# An antibody Fv against a DUF1476 protein

The binder covers two stretches of helix and adjoining loop on a DUF1476 domain-containing protein from Methylobacteriaceae, a surface that mixes charged and nonpolar side chains.

Target sequence: MTTTFDERERAAERRFVQEEEARFHARNRRNRLLATWACERMRLTGTAAEGYVMSFAEGAVVTNDETLIARLQSDLKAAGIEATVDRLRTEMTRCAALAQAERRVEVALDQGTFV

Starting antibody: VH: EVQLVESGGGLVQPGGSLRLSCAASGFTFSYYYMNWVRQAPGKGLEWVGEILSKVLNYTTHYAESVKGRFTISRDDSKNSLYLQMNSLKTEDTAVYYCARMVVELEYNGRLSYYLDPWGQGTTVTVSS VL: DIVMTQTPLSLSVTPGQPASISCKSSQSLVDKLGNKLLNWVLQKPGQSPQRLIYEVSNRDSGVPDRFSGSGSGTDFTLKISRVEAEDVGVYYCMQNVEPITFGQGTKLEIK

The predicted pose of the binder on its target:
Amino acid sequence: MTTTFDERERAAERRFVQEEEARFHARNRRNRLLATWACERMRLTGTAAEGYVMSFAEGAVVTNDETLIARLQSDLKAAGIEATVDRLRTEMTRCAALAQAERRVEVALDQGTFV
Amino acid sequence: EVQLVESGGGLVQPGGSLRLSCAASGFTFSYYYMNWVRQAPGKGLEWVGEILSKVLNYTTHYAESVKGRFTISRDDSKNSLYLQMNSLKTEDTAVYYCARMVVELEYNGRLSYYLDPWGQGTTVTVSS
Amino acid sequence: DIVMTQTPLSLSVTPGQPASISCKSSQSLVDKLGNKLLNWVLQKPGQSPQRLIYEVSNRDSGVPDRFSGSGSGTDFTLKISRVEAEDVGVYYCMQNVEPITFGQGTKLEIK
């Protein structure tokens, strides 16, 4: 016999998983936006740009944000671009905001409401 | 301290060849575009050419006045920039400067590009 | 190549008086990212060139605030509000949109 308590517990577990997936996808989108922004500055185009974005996003799955910023600074410097950590952190924040805005629009279109 | 020091200038006859060197110190040479700029006696600055960084495959570009006669190269392991000058003409007489291109990310997200530092120059005289 | 045309080619100025140097480019110096790729370089007598102003209006470290750069598109101006003896030299505008080109230079002298 399934109780109302059991149904609520399973619903909470499903909600938790959905929220974790959403955070993972938003962070991945943020990182792809940031890598694309960096490609424009490094003058990477075509296949080179696509490869950089993929490599950056894949490397980012298991690293924290400070390590990602340090890698980005190193990549830019190797391309001859001087950038401060604070400026790159600011850009990461902008990319995060863009990724969140994109998700809110997608959710609203799927559900017919805005959150 | 970031420094660039040119060498290899001298007197050469028209049609001759000369190789200039630029020794870099105080920065990671392989990261930066490098330029040659010259100045004929009593005249203004004239860009000669550039060589891009390793990330951009060391691509070179030249002023039309030297294309086909001059070759820019670099050896990142020696922190050195080179200018091979062939088929020299009297109008190539000048002080030759090397200069580093710096690109900075500004707070507004735009890039600024500038030549800094410049070396002190080496003199090339092409005459009979 | 982008042609950079400076006027005047020579300036003789009484100390304390203003000076103005014009630079015109044969095409726009703004790239797709909005970068304004016009610099000013100063060559003092007997010295190598040195950076003065970058991205149209930004002064290099140590450049006095009596120097100002302005302009847009193809028309740019360097102004010195009060010329001092140390300001003598040749001023060049320089573009970096295409292969670098310089203006002809403007020689500033004290009268």

All structures and binding outcomes here are computational predictions, and none has been measured. Numbering is sequential along each chain. Each variant is compared with the parent sequence, the best design so far.

## Heavy-chain CDR3 and light-chain CDR1

Heavy-chain Glu106 makes a backbone hydrogen bond with target Arg87. What happens on changing glutamate 106 to leucine?

The variant ranks higher and becomes the parent sequence. Leucine only grazes Arg87, so the contacts do not explain the gain.

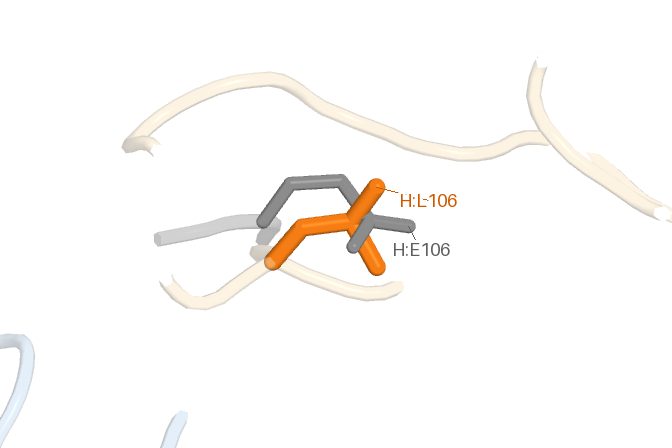
Heavy-chain glutamate 106 (gray) to leucine (orange), with no target residue, blue in other close-ups, near enough to draw. Each close-up shows one of several predicted models, with close polar atoms joined by dashes; only those that persist from model to model count as bonds in the text.

Light-chain Leu33 rests against target Glu40. How does leucine 33 to phenylalanine fare?

It ranks far lower, and leucine stays. The ring still meets Glu40, and light-chain Glu98 gains a salt bridge with target Arg43, leaving no evident cause for the drop.

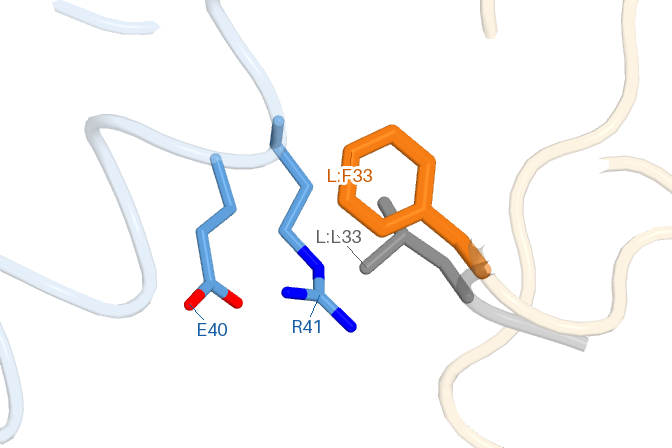
Light-chain leucine 33 to phenylalanine, beside target Glu40 and Arg41.

Heavy-chain Leu106 and Tyr107 graze target Arg87, heavy-chain Leu111 meets target Arg41, and light-chain Leu33 meets target Glu40. What follows from combining leucine 106 to valine, tyrosine 107 to phenylalanine, leucine 111 to tyrosine and leucine 33 to lysine?

This variant is expected to be a much weaker binder and is dropped. It cannot be placed reliably on the target, and no single mutation can be blamed.

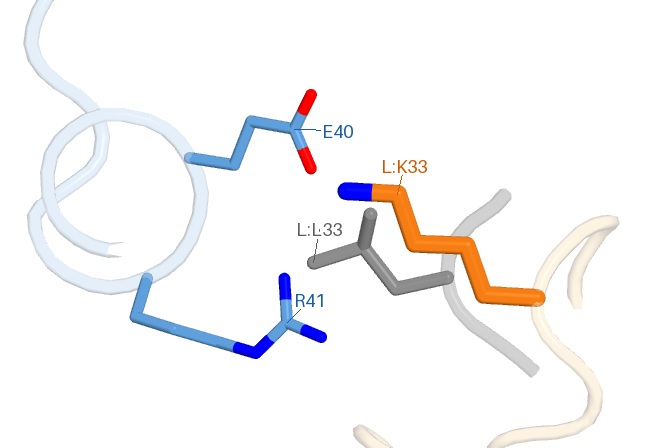
Light-chain leucine 33 to lysine, beside target Glu40 and Arg41.

## Heavy-chain CDR1 and CDR2

Heavy-chain Tyr31 lies against target Lys77 and Ala78 and hydrogen-bonds, backbone to backbone, with Gly80. What does tyrosine 31 to methionine do?

The modelled interface deteriorates, so tyrosine stays. Methionine keeps only Lys77. Despite gains elsewhere, heavy-chain Leu56 also loses target Arg43. A broad ring may cover this helix end better than a flexible chain.

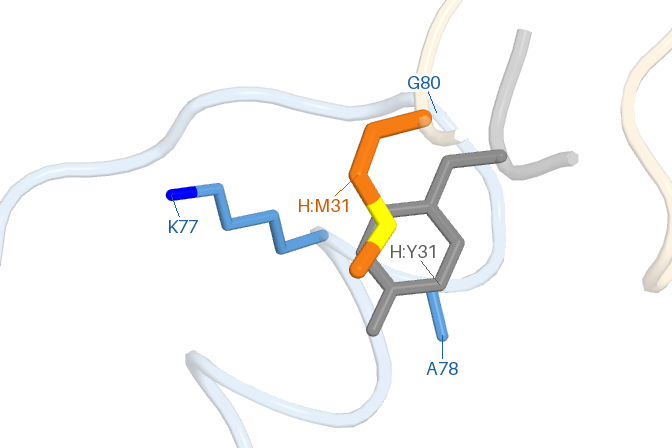
Heavy-chain tyrosine 31 to methionine, with target Lys77, Ala78 and Gly80.

Heavy-chain Leu52 just reaches target Arg43. Where does leucine 52 to aspartate rank?

It ranks far lower and is discarded. No dependable bound arrangement emerges. Perhaps the carboxylate is partly shielded from water without pairing with the arginine.

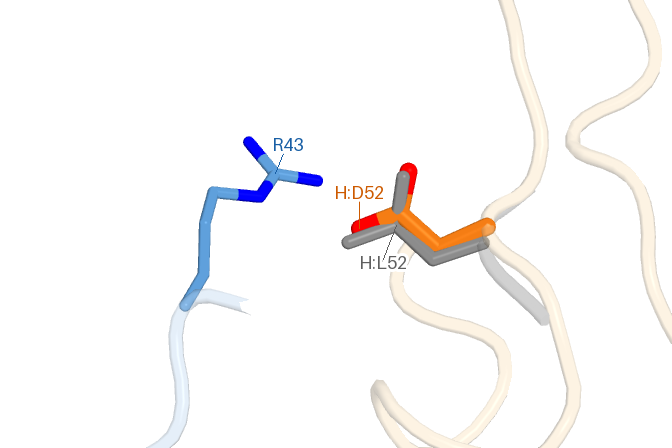
Heavy-chain leucine 52 to aspartate, near target Arg43.

## Around target Arg87

Heavy-chain Tyr107 brushes target Arg87. What is the effect of tyrosine 107 to aspartate?

The mutation is predicted to boost binding greatly and is carried forward. Asp107 makes a backbone hydrogen bond with Arg87, and its negative charge probably suits the arginine's positive one.

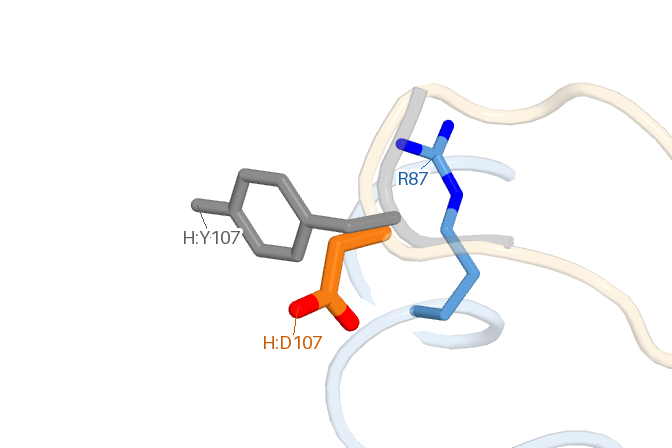
Heavy-chain tyrosine 107 to aspartate, beside target Arg87.

With that backbone bond in place, how does heavy-chain aspartate 107 to tryptophan compare?

The variant ranks lower, and aspartate remains. Like tyrosine, tryptophan only skims target Arg87, suggesting that a small acid serves better here than an aromatic ring. Light-chain Leu33 also loses its contact with target Arg41.

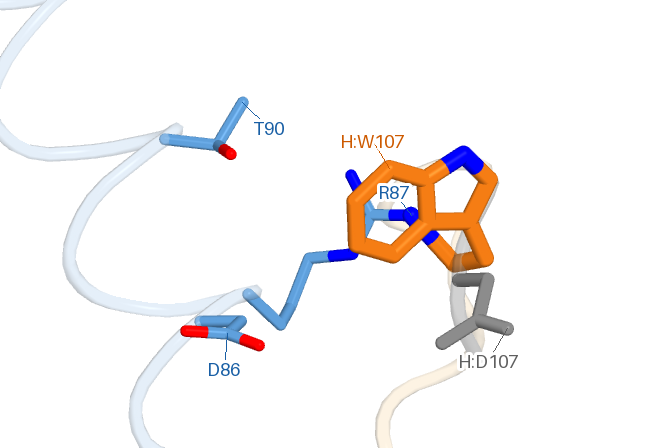
Heavy-chain aspartate 107 to tryptophan, with target Asp86, Arg87 and Thr90.

## Across the heavy-chain loops

Heavy-chain Tyr31 contacts target Lys77, Ala78 and Gly80; heavy-chain Tyr33 and Leu56 lean on target Arg43; heavy-chain Leu106 grazes target Arg87. What comes of tyrosine 31 to leucine, tyrosine 33 to aspartate, leucine 56 to glutamate and leucine 106 to glutamate together?

The modelled interface deteriorates sharply, and the parent sequence stands. Leu31 keeps Lys77 and Ala78 but loses the Gly80 bond, Asp33 and Glu56 find no lasting partner, and Glu106 grazes Arg87. Lost packing around Arg43 may contribute, though the effects cannot be separated.

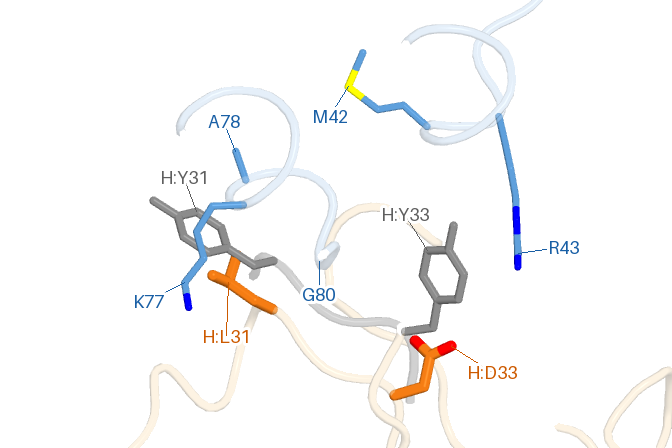
Heavy-chain tyrosine 31 to leucine and tyrosine 33 to aspartate, with target Met42, Arg43, Lys77, Ala78 and Gly80.

Heavy-chain Leu105 nestles among target Trp37, Ala83 and Arg87, pairing its backbone with Glu82. How does leucine 105 to arginine fare?

It is predicted to diminish binding severely, so leucine stays. No trustworthy complex results, plausibly because a long, charged side chain fits poorly in a largely nonpolar pocket bordered by arginine.

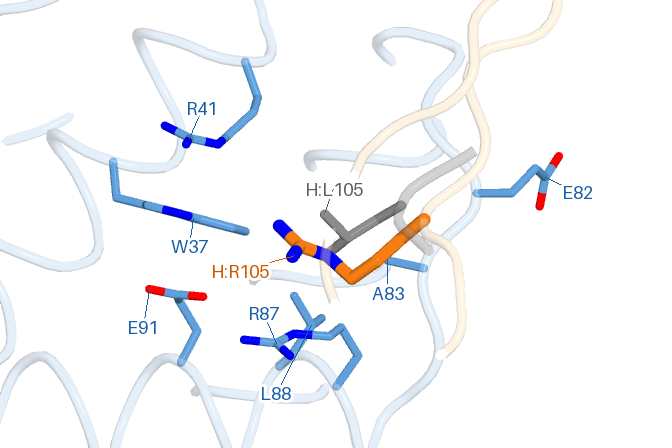
Heavy-chain leucine 105 to arginine, overlaid on the parent's pose among target Trp37, Glu82, Ala83, Arg87 and Leu88.

Heavy-chain Leu56 sits against target Arg43. What does leucine 56 to tryptophan bring?

The variant ranks far lower and is set aside. Tryptophan reaches target Met42 as well as Arg43, but heavy-chain Tyr32 and Val103 lose target Gly80. Its bulk may shift the neighboring loops.

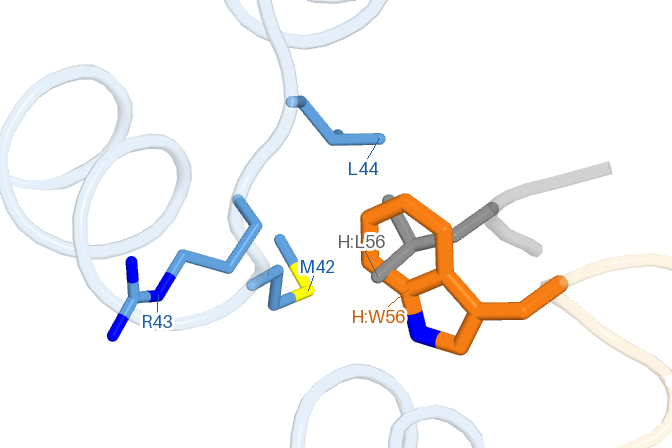
Heavy-chain leucine 56 to tryptophan, with target Met42, Arg43 and Leu44.

At the same Arg43 contact, what about heavy-chain leucine 56 to aspartate?

A much weaker binder is expected, and leucine is retained. Aspartate scarcely reaches Arg43, and backbone bonds to target Gly80 and Arg87 disappear. This site seems to prefer moderate nonpolar bulk to an opposite charge.

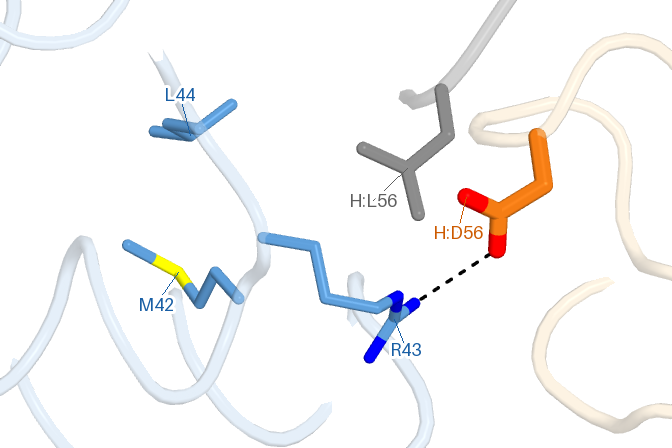
Heavy-chain leucine 56 to aspartate, with target Met42, Arg43 and Leu44.

## Around target Glu40 and Arg41

Heavy-chain Gly109 lightly touches target Arg87 in the parent sequence. What happens with glycine 109 to glutamine?

The variant ranks lower, so glycine stays. Glutamine hydrogen-bonds with target Arg41 and Glu91, but heavy-chain Val103 and Asp107 lose backbone bonds to target Gly80 and Arg87, respectively. Glycine may permit a loop shape that larger residues disturb.

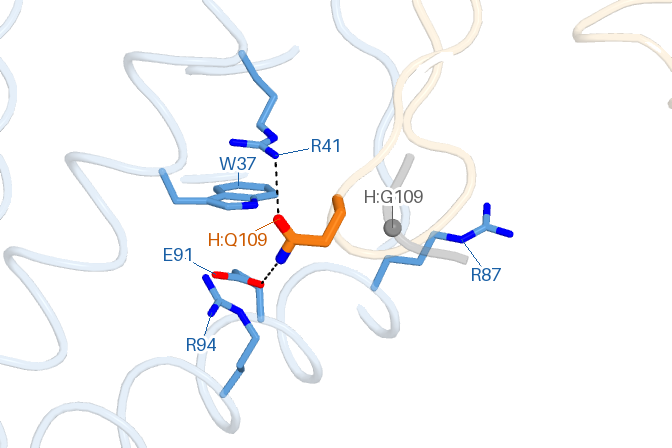
Heavy-chain glycine 109 to glutamine, with target Trp37, Arg41, Arg87, Glu91 and Arg94.

Light-chain Leu33 now lies against both target Glu40 and Arg41. How does leucine 33 to glycine compare?

Predicted binding falls steeply, and the mutation is dropped. The antibody has no reliable placement. Since phenylalanine also fares badly, the position probably needs a side chain of about leucine's size and shape.

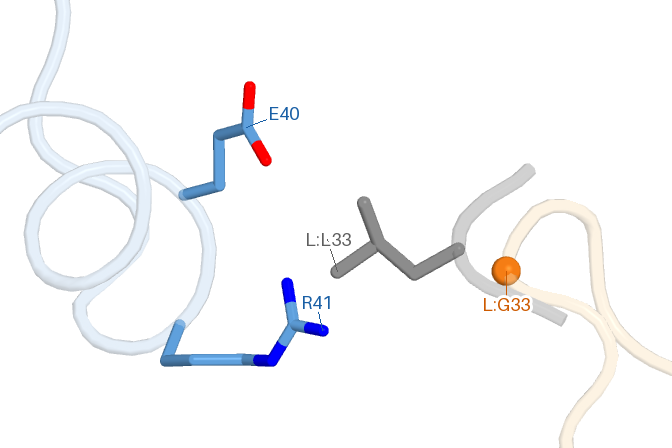
Light-chain leucine 33 to glycine, beside target Glu40 and Arg41.

## Loops of both chains

Heavy-chain Tyr31 contacts target Lys77, Ala78 and Gly80; heavy-chain Gly109 grazes target Arg87; heavy-chain Leu111 meets target Arg41; light-chain Leu33 meets target Glu40 and Arg41. What results from combining tyrosine 31 to leucine, glycine 109 to aspartate, leucine 111 to arginine and leucine 33 to phenylalanine?

The variant ranks far lower and is not kept. Its bound structure is uncertain. Phe33 is unfavorable alone, and Arg111 might repel Arg41, but each mutation's share is unknown.

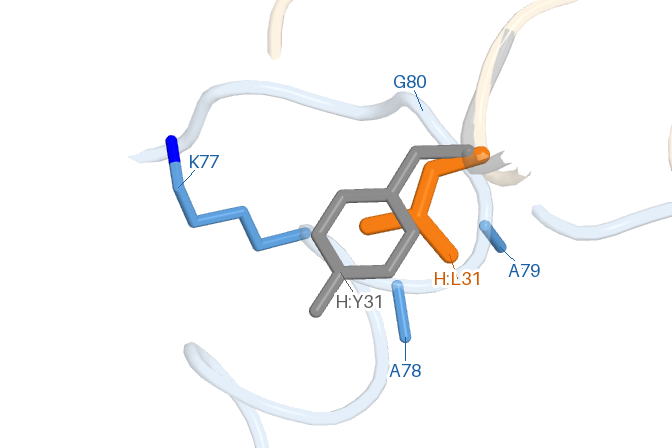
Heavy-chain tyrosine 31 to leucine, overlaid on the parent's pose beside target Lys77, Ala78, Ala79 and Gly80.

Heavy-chain Val103 touches target Ile81 and pairs its backbone with Gly80 and Glu82, while heavy-chain Asn108 brushes target Arg87. Light-chain Asn58 has no stable contact, and light-chain Glu98 grazes target Arg43. What do valine 103 to isoleucine, asparagine 108 to glutamate, asparagine 58 to lysine and glutamate 98 to lysine do together?

The modelled interface improves, and all four are kept. Ile103 preserves valine's contacts, while the other three make no persistent ones. Heavy-chain Asp107 trades its backbone bond with Arg87 for a salt bridge, which may help, though no single mutation can be credited.

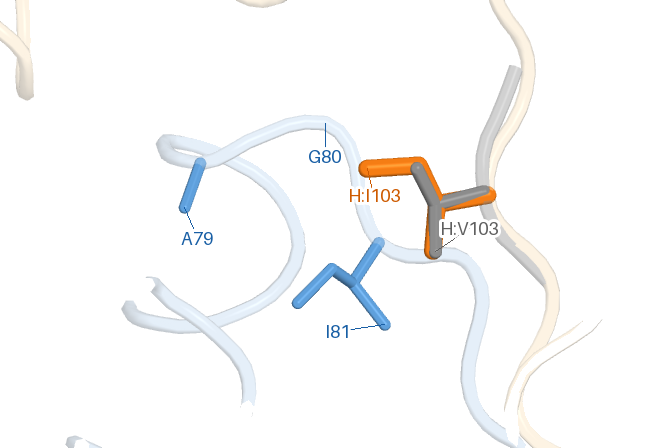
Heavy-chain valine 103 to isoleucine, with target Ala79, Gly80 and Ile81.

## The whole interface

The best design ranks far higher than the start. It carries heavy-chain Ile103, Leu106, Asp107 and Glu108, with light-chain Lys58 and Lys98.

Its sequence: VH: EVQLVESGGGLVQPGGSLRLSCAASGFTFSYYYMNWVRQAPGKGLEWVGEILSKVLNYTTHYAESVKGRFTISRDDSKNSLYLQMNSLKTEDTAVYYCARMVIELLDEGRLSYYLDPWGQGTTVTVSS VL: DIVMTQTPLSLSVTPGQPASISCKSSQSLVDKLGNKLLNWVLQKPGQSPQRLIYEVSKRDSGVPDRFSGSGSGTDFTLKISRVEAEDVGVYYCMQNVKPITFGQGTKLEIK

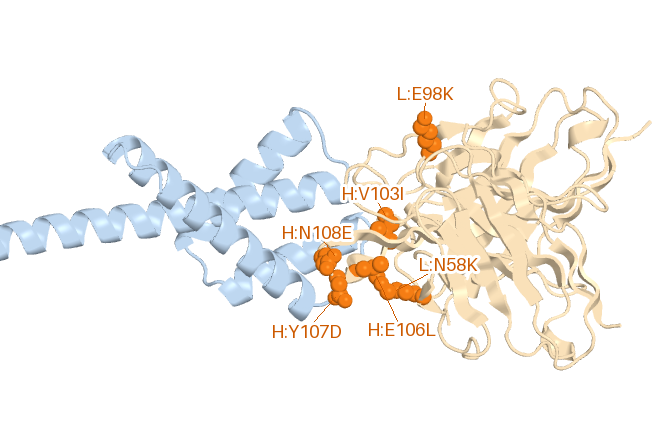
The final complex, with the target pale blue, the binder pale orange and side chains that differ from the start as orange spheres.

The predictions favor a heavy-chain CDR3 that pairs its backbone with target Gly80 and Glu82, sets Leu105 against target Trp37, Ala83 and Leu88, and offers a small acid at 107 to target Arg87. On the heavy chain they also prefer tyrosine at 31, glycine at 109 and leucine at 106. Medium-sized nonpolar side chains appear to suit the target's Glu40 to Arg43 stretch, notably heavy-chain Leu56 and light-chain Leu33.

They disfavor acids at heavy-chain 52 and 56 despite the nearby arginine, arginine at heavy-chain 105, aromatic rings at heavy-chain 56 and 107, and either phenylalanine or glycine at light-chain 33.